# Designing a nanobody against the DUF493 domain-containing protein of Fibrobacter sp.

Target sequence: MTQQKKAQITYPCNWTYKIIGLNKKSMIDASQAILNHHSYSLKDSNSSKSGKYISLEINLIVQNEEQRNNIYKEFVQHESIKMVI

Starting binder, numbered sequentially rather than by an antibody scheme: QVQLQESGGGLVQAGGSLRLSCAASGRTSGTIQFGWFRQAPGKEREFVAAIGRNRDITYDADSVKGRFAISRDNAKNTVYLQMNSLKPEDTAVYYCAAETPDTYGFGGGDEAYWGQGTQVTVSS

A model of the two together, with the target as the first chain:
């Protein structure tokens, strides 16, 4: 039987959001607004030469599931972010 | 609750092509995005491609860029992965995944909906 991965996450933990959009500057601005005063790293993983989409990886330590989910939700809702993986 | 069933896997020679299908059923109208992931023996599951609610928004992993293409047919509630120029390194079980407003990403495991997988084996 497939185990539920949600039950296996121990907090605090290191978490990565991959955000996809059309404009790097606006996506960086969105990350700063959403992660307000959090310590995070940002990595440009733009090896998508043929694509019109830009990919950024956002890494930070999340303190609990609620924080992790709230950050995901804010990225998904932000107009500069077209997809969160 | 969304149910996903993959099909179309098989054995193919390097350089060949396969098209995977993922039939979605249940409460599919709320799905935010679909994705394909793969897991080779002894490796962690890795992202392959994703397609958003707007079917024009797609993103492919670097390892498959230019060779694989994700698409969807909303009338059939089916997501596809066209796999061209296959390499032995593409050998894996391929999984379809779906996100809804109640899920918080593919990486959260059981918060996304997953299919049971379809095996793709690429021989040299």
């Amino acid at each position: 039987m497939t185990q539920q991965k949600k039950a296996q996450i121990t907090y605090p933990c290191n978490w990565t959001y991959k955000i996809i959009g059309l404009n790097k500057k606006s996506m960086i601005d969105a990350s700063q607004a959403i992660l307000n005063h959090h310590s995070y790293s940002l990595k440009d993983s733009n090896s998508s030469k043929s694509g019109k989409y830009i990919s950024l990886e956002i890494n930070l330590i999340v303190q609990n599931e609620e924080q992790r989910n709230n950050i995901y939700k804010e990225f998904v809702q932000h107009e500069s972010i077209k997809m969160v993986i | 609750q969304v149910q996903l069933q993959e099909s179309g896997g098989g054995l193919v020679q390097a350089g060949g092509s396969l098209r995977l299908s993922c039939a979605a059923s249940g409460r599919t109208s709320g799905t935010i995005q679909f994705g394909w992931f793969r897991q080779a023996p002894g490796k962690e599951r890795e992202f392959v491609a994703a397609i958003g609610r707007n079917r024009d928004i797609t993103y492919d992993a670097d390892s498959v860029k230019g060779r694989f293409a994700i698409s969807r047919d909303n009338a059939k509630n089916t997501v596809y992965l066209q796999m061209n120029s296959l390499k032995p390194e593409d050998t894996a079980v391929y999984y379809c995944a779906a996100e809804t407003p109640d899920t918080y990403g593919f990486g959260g495991g059981d918060e996304a909906y997953w299919g049971q997988g379809t095996q793709v084996t690429v021989s040299s």

All structures and outcomes here come from computation, not experiment.

## Step 1: Asn51, Leu105, Asn110

Q: What happens to binding when the binder carries asparagine in place of Ile51, leucine in place of Gly105 and asparagine in place of Asp110?

A: Predicted binding deteriorates. Leu105 gains a backbone hydrogen bond to target Tyr72, but Asn110 only grazes target Lys6, where Asp110 packed with an opposite charge. Position 51 stays marginal. The starting design remains the current lead.

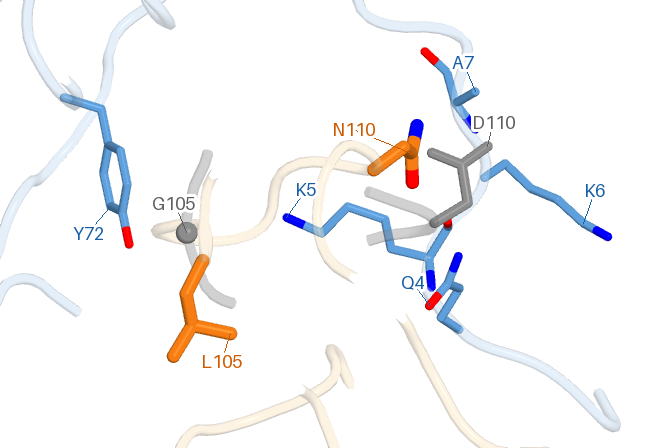
Asn110 and Leu105 near target Lys6 and Tyr72, with old side chains gray, new ones orange and target residues blue. These views use one predicted model apiece and draw its polar contacts as dashes; the text goes by what most predictions agree on, which may be fewer bonds.

## Step 2: Ile31, Tyr32, Tyr107, Ser110

Q: Could isoleucine in place of Thr31, tyrosine in place of Ile32 and Gly107, and serine in place of Asp110 boost binding?

A: Yes, predicted binding improves, and all four changes carry forward. Tyr32 hydrogen-bonds to target Tyr72 and packs against target Val76, where isoleucine had no stable contact. Tyr107 rests on target Trp15, which glycine only brushed. These rings plausibly fill unused surface. The binder's backbone at 101 and 103 also bonds to target Lys73, while Ile31 and Ser110 make little or no contact.

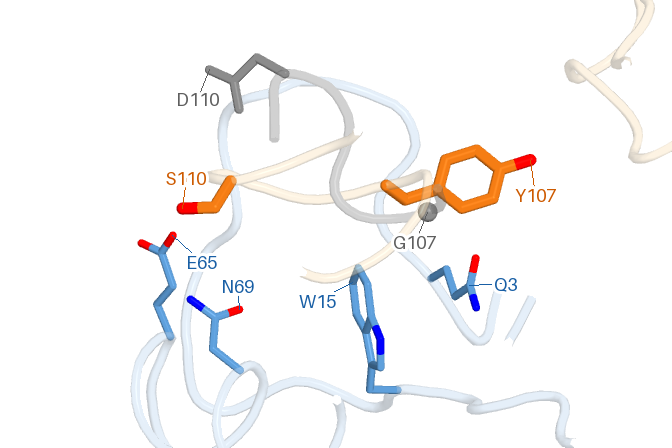
Ser110 and Tyr107 with target Trp15, Glu65 and Asn69, the old binder overlaid on the new pose.

## Step 3: Phe59, Pro100, His104

Q: Is it harmful or helpful to put phenylalanine in place of Tyr59, proline in place of Thr100 and histidine in place of Tyr104?

A: Very harmful, the prediction suggests, and no reliable pose emerges. In the current lead, Tyr59 packs against target Ile20, Ser55 and Ile85, and Tyr104 against target Asn69, Tyr72 and Lys73. Losing a hydroxyl, shrinking a ring or stiffening the loop could each be responsible.

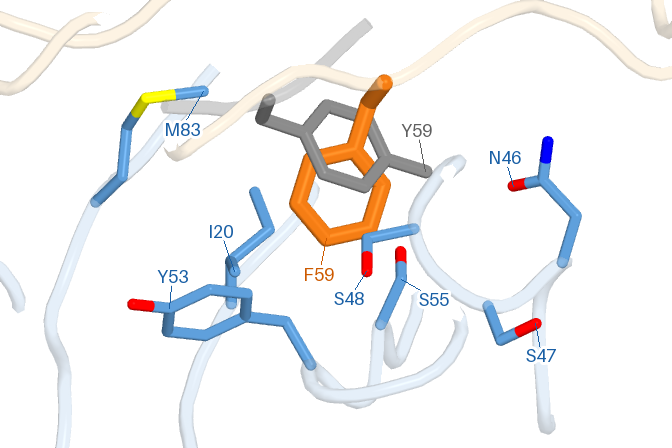
Phe59 with target Ile20, Asn46 and Ser55.

## Step 4: Gly50, Tyr101, Tyr105, Leu109

Q: Can you tell me whether glycine in place of Ala50, tyrosine in place of Pro101 and Gly105, and leucine in place of Gly109 improve or worsen binding?

A: They greatly worsen predicted binding, leaving the pose uncertain. Gly50 lacks the methyl group of an alanine that packed against target Met83. The two replaced glycines hardly touched the target, but may give the binder's CDR3 loop needed flexibility.

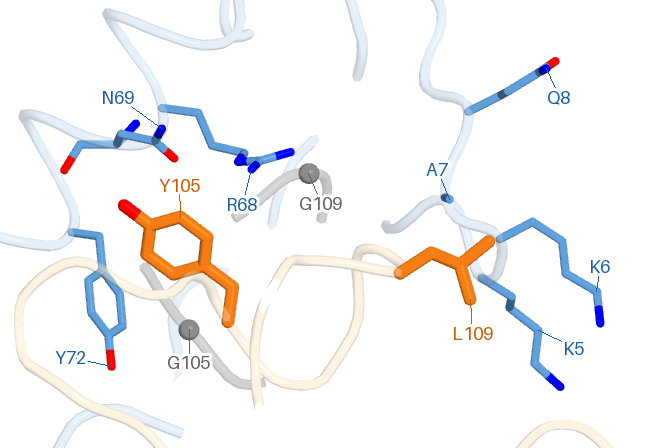
Leu109 and Tyr105 overlaid on the earlier pose, near target Lys6, Arg68 and Tyr72.

## Step 5: Lys57, Ser105, Ser108

Q: What happens to binding with lysine in place of Ile57 and serine in place of Gly105 and Gly108?

A: It probably deteriorates sharply, with no dependable pose. Ile57 packs against target Tyr53, Lys82 and Met83, so lysine would bring a positive charge to a largely nonpolar patch beside another lysine. The serines may also constrain CDR3.

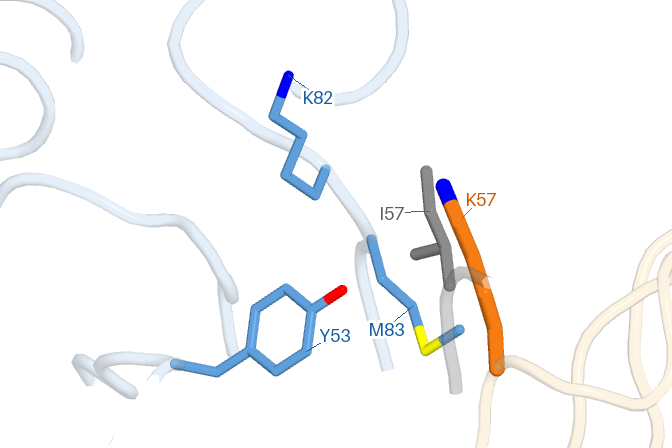
Lys57 with target Tyr53, Lys82 and Met83.

## Step 6: Pro50, Val103, Val107

Q: Could proline in place of Ala50 and valine in place of Thr103 and Tyr107 boost binding?

A: No, predicted binding falls steeply and the pose is unresolved. Valine lacks the ring that met target Trp15, and proline may distort the binder strand facing target Met83. Thr103 bonded to target Lys73 through its backbone, so the effect of its replacement is unclear.

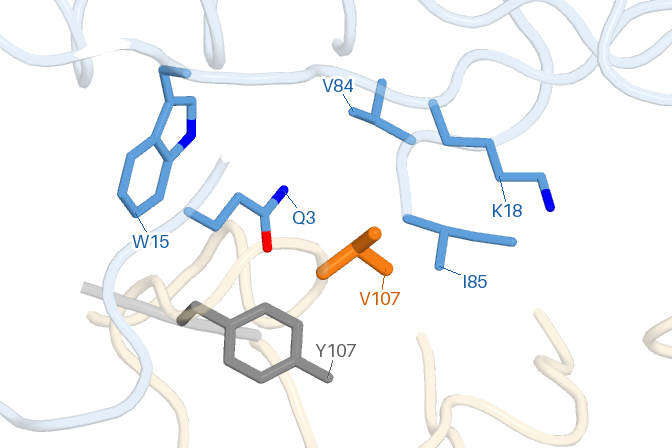
Val107 overlaid on the earlier pose, near target Trp15 and Ile85.

## Step 7: Leu52, Ser58, Leu99

Q: Is it harmful or helpful to put leucine in place of Gly52, serine in place of Thr58 and leucine in place of Glu99?

A: Helpful, by prediction, and all three join the current lead. Leu52 packs against target Met83, which glycine only skimmed, and Ser58 stays peripheral. Added nonpolar contact may outweigh the lost hydrogen bonds, from Glu99 to target Tyr72 and from backbone positions 101 and 103 to target Lys73. The gain also comes despite binder Arg55 nearing the like-charged target Lys82.

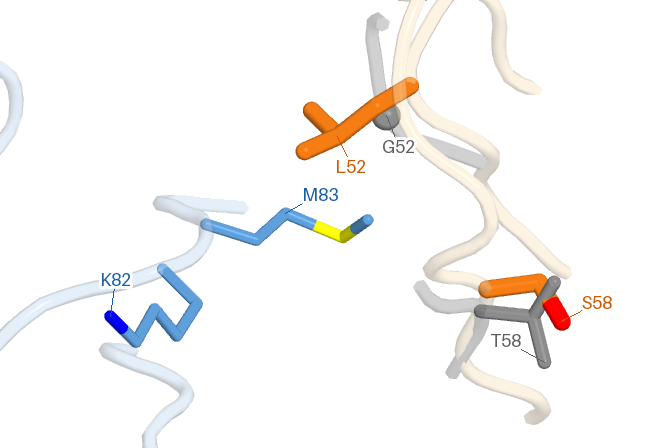
Leu52 and Ser58 with target Lys82 and Met83.

## Step 8: Leu50, Asp59, Phe104

Q: Do leucine in place of Ala50, aspartate in place of Tyr59 and phenylalanine in place of Tyr104 improve or worsen binding?

A: They worsen predicted binding considerably, and no trustworthy pose results. Tyr59 now bonds to target Asn46 while packing against target Ile20 and Ile85, nonpolar neighbours that suit aspartate poorly. Leu50 may crowd target Met83, and Phe104 lacks tyrosine's hydroxyl.

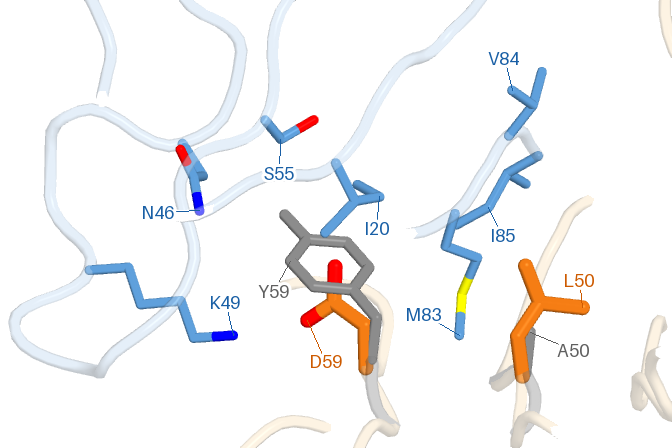
Asp59 and Leu50 overlaid on the earlier pose, near target Ile20, Asn46 and Met83.

## Step 9: Ile32, Asn59, Ser104

Q: What happens to binding with isoleucine in place of Tyr32, asparagine in place of Tyr59 and serine in place of Tyr104?

A: It probably drops sharply, and the pose shifts. Ile32 loses the bond to target Tyr72. Asn59 bonds to the backbone of target Ser47 and Ser104 to target Asn69, but both cover less of the target. New hydrogen bonds seem a poor exchange for three rings.

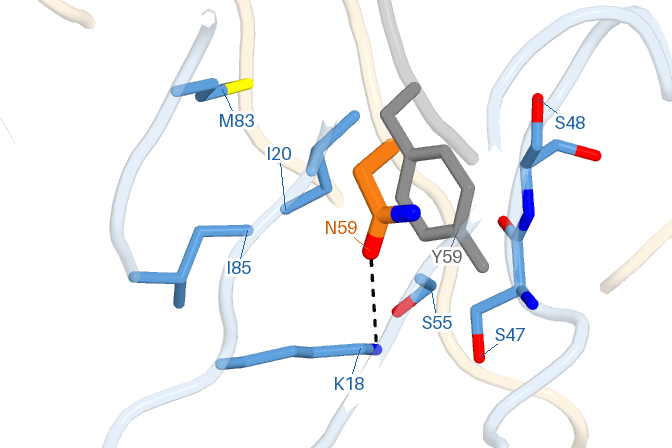
Asn59 with target Ile20, Ser47 and Ile85.

## Step 10: Thr32, Val99, Arg105

Q: Could threonine in place of Tyr32, valine in place of Leu99 and arginine in place of Gly105 boost binding?

A: No, predicted binding is much weaker. In a shifted pose, Arg105 packs against target Trp15 and bonds to the backbone of target Thr16, while Val99 stays marginal. Threonine, presumably too short, loses the bond Tyr32 made to target Tyr72.

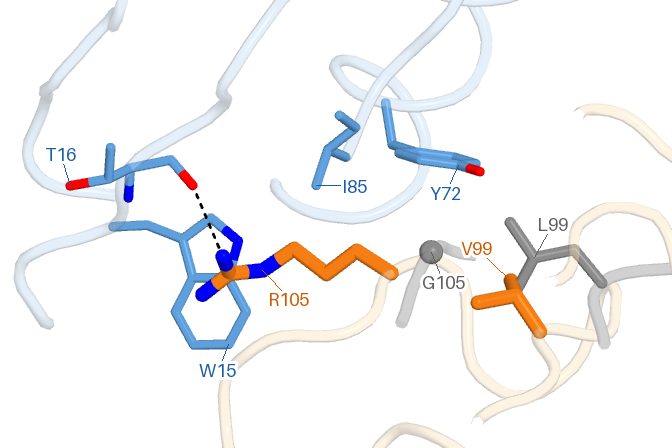
Arg105 and Val99 with target Trp15, Thr16 and Tyr72.

## Step 11: Tyr52, Tyr99, Lys111

Q: Is it harmful or helpful to put tyrosine in place of Leu52 and Leu99, and lysine in place of Glu111?

A: Very harmful, by prediction, with no credible pose. The rings may be too bulky beside target Met83 and Tyr72, and Lys111 reverses a charge near target Lys6, which could cause repulsion.

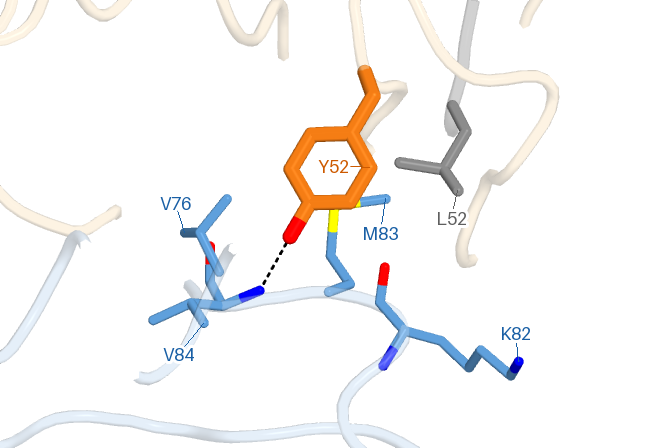
Tyr52 with target Val76, Lys82 and Met83.

## Step 12: Ser30, Asn101, Ser103

Q: Can you tell me whether serine in place of Gly30, asparagine in place of Pro101 and serine in place of Thr103 improve or worsen binding?

A: They improve predicted binding and enter the current lead. Positions 101 and 103, previously with little or no contact, regain their backbone bonds to target Lys73, and binder Glu111 forms a salt bridge with target Lys6. Proline and threonine once made the same backbone bonds, so the benefit may lie in how the loop settles. Ser30 has no lasting contact.

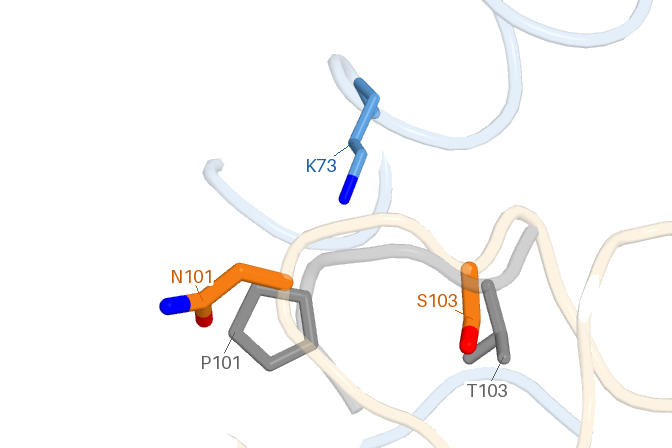
Ser103 and Asn101 with target Lys73.

## Step 13: Phe104, Lys105, Asp110

Q: What happens to binding with phenylalanine in place of Tyr104, lysine in place of Gly105 and aspartate in place of Ser110?

A: It probably deteriorates greatly. Phe104 and Lys105 both pack against target Tyr72, but position 104 leaves target Asn69, and Asp110 only brushes target Lys6. The backbone bonds to target Lys73 and Tyr107's packing on target Trp15 disappear, suggesting a disturbed CDR3.

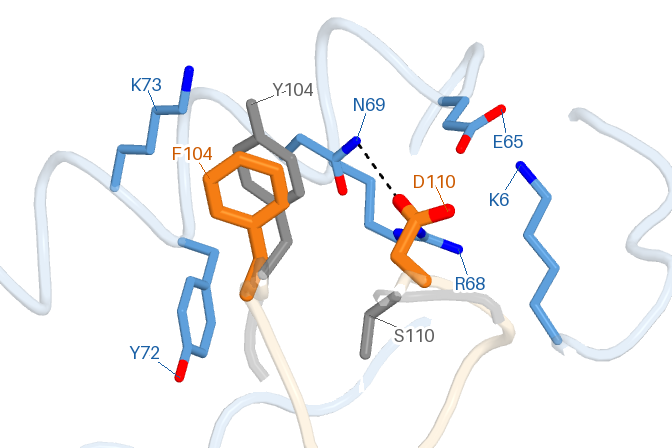
Phe104 and Asp110 with target Lys6, Asn69, Tyr72 and Lys73.

## Step 14: Met33, Met50, Leu106

Q: Could methionine in place of Gln33 and Ala50, and leucine in place of Phe106, boost binding?

A: No, it likely weakens greatly. Both methionines pack against target Met83, and Leu106 still meets target Ile85, but methionine cannot replace Gln33's hydrogen bond to the backbone of target Val84. The pose shifts, perhaps to accommodate Met50, and the bonds to target Lys73 are lost.

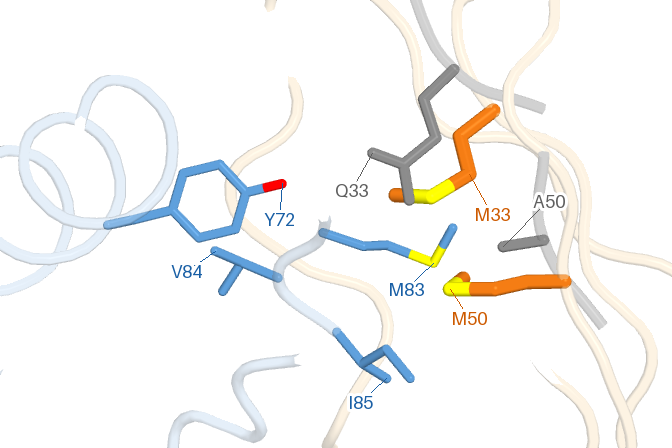
Met33 and Met50 with target Met83, Val84 and Ile85.

## Step 15: Trp58, Phe105, Met106, Asp109

Q: Is it harmful or helpful to put tryptophan in place of Ser58, phenylalanine in place of Gly105, methionine in place of Phe106 and aspartate in place of Gly109?

A: Very harmful, the prediction suggests. Trp58 and Phe105 add bulk without packing, and Met106 loses phenylalanine's contact with target Ile85. Asp109 reaches target Lys6, but the pose moves and the backbone bonds to target Lys73 and Arg68 break.

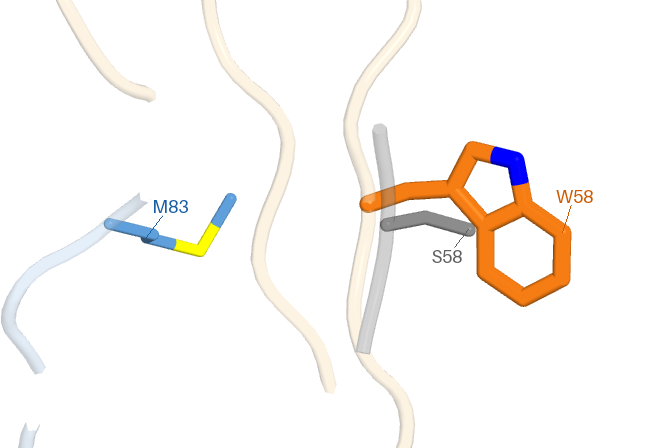
Trp58 with target Met83.

## Step 16: Ile33, Glu55, Gly102

Q: Do isoleucine in place of Gln33, glutamate in place of Arg55 and glycine in place of Asp102 improve or worsen binding?

A: They worsen predicted binding. Ile33 still packs against target Met83 but cannot bond to target Val84, again pointing to the value of glutamine's amide. Glu55 forms no pair with target Lys82, and position 102 stays out of contact. Binder Gly108 and Glu111 also lose their links to target Arg68 and Lys6.

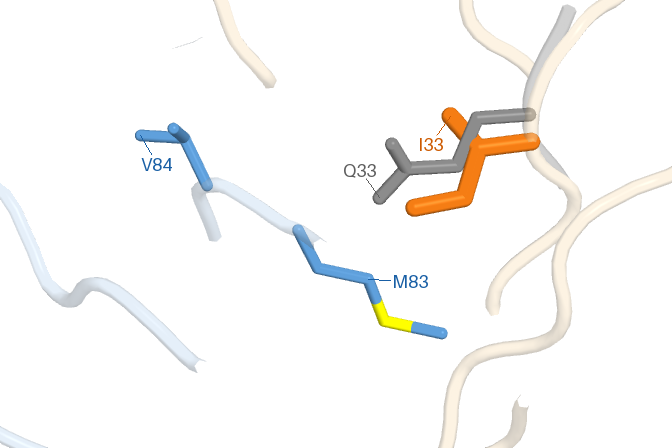
Ile33 with target Met83 and Val84.

## Step 17: Ser105, His107, Val110

Q: What happens to binding with serine in place of Gly105, histidine in place of Tyr107 and valine in place of Ser110?

A: It probably falls steeply. The smaller, more polar His107 only grazes target Trp15, where tyrosine packed, and Ser105 adds little. Val110 packs against target Lys6, but Glu111's salt bridge to that lysine vanishes, as do the bonds to target Lys73.

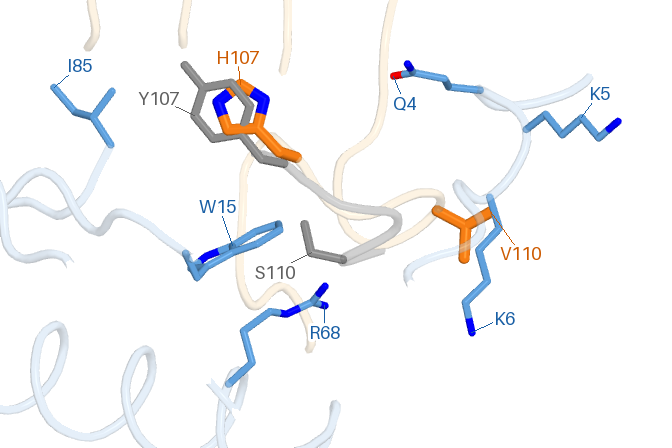
His107 and Val110 with target Lys6, Trp15 and Arg68.

## Step 18: Tyr50, Tyr52, Leu105

Q: Could tyrosine in place of Ala50 and Leu52, and leucine in place of Gly105, boost binding?

A: No, predicted binding is far poorer, with no reliable pose. Ala50 and Leu52 already pack against target Met83, so two large rings may overfill that space. Leu105 could also restrict CDR3.

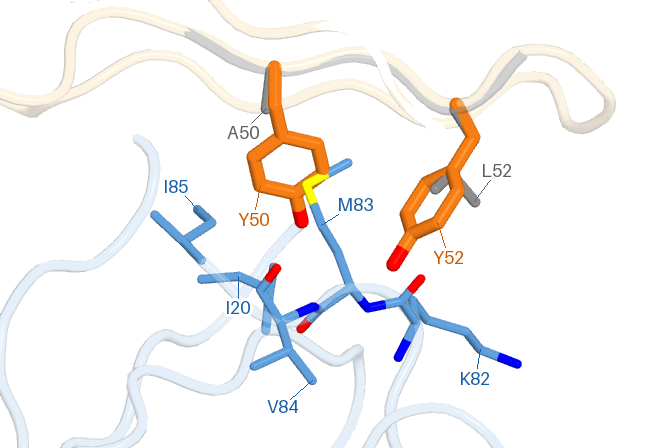
Tyr50 and Tyr52 overlaid on the earlier pose, near target Met83 and Ile85.

## Step 19: Glu50, Tyr52, Leu57, Asp104

Q: Is it harmful or helpful to put glutamate in place of Ala50, tyrosine in place of Leu52, leucine in place of Ile57 and aspartate in place of Tyr104?

A: Very harmful, by prediction, and the pose is undetermined. Glu50 would put a charge against the nonpolar target Met83, while Tyr52 and Leu57 reshape the packing nearby. Asp104 removes the ring that spanned target Asn69, Tyr72 and Lys73.

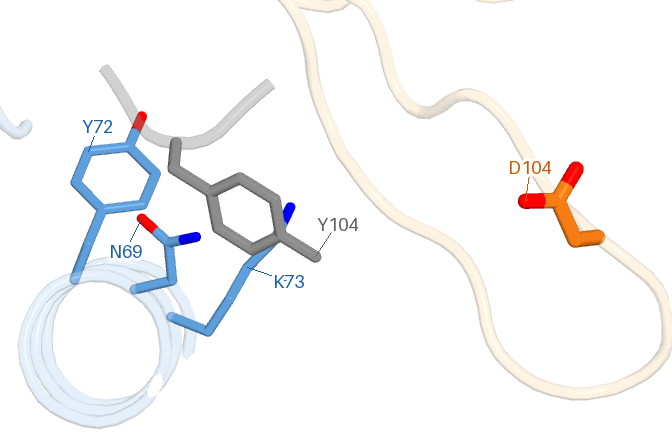
Asp104 overlaid on the earlier pose, near target Asn69, Tyr72 and Lys73.

## What this target wants from a binder

The best design combines the changes from steps 2, 7 and 12. It has a confidently modelled interface and far better predicted binding than the start.

Final sequence: QVQLQESGGGLVQAGGSLRLSCAASGRTSSIYQFGWFRQAPGKEREFVAAILRNRDISYDADSVKGRFAISRDNAKNTVYLQMNSLKPEDTAVYYCAALTNDSYGFYGGSEAYWGQGTQVTVSS

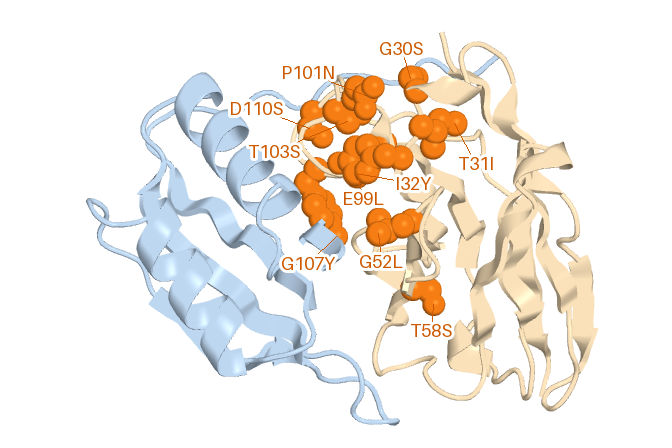
The final complex, with the target pale blue, the binder pale orange and side chains that differ from the start as orange spheres.

Every step combines several changes, so preferences at single positions are inferences. Against the target's strands, the predictions favor closely fitted nonpolar side chains: Ala50 and Leu52 on target Met83, Phe47 and Phe106 on target Ile85, and Ile57 on target Tyr53 and Lys82. Gln33 supplies an amide for the backbone of target Val84.

They also favor tyrosine at four binder positions: 32 bonding to target Tyr72, 59 over target Ile20 and Ser55, 104 along the target helix at Asn69, Tyr72 and Lys73, and 107 on target Trp15. CDR3 does best with backbone bonds from Asn101 and Ser103 to target Lys73 and from Gly108 to target Arg68, and with the acidic Glu111 beside target Lys6.

The predictions disfavor replacing those tyrosines, Ala50 or the CDR3 glycines at 105, 108 and 109. They also argue against a nonpolar residue at 33, tyrosine at 52 and lysine at 57 or 111. A new local contact seems to count for little when the rest of the interface loosens.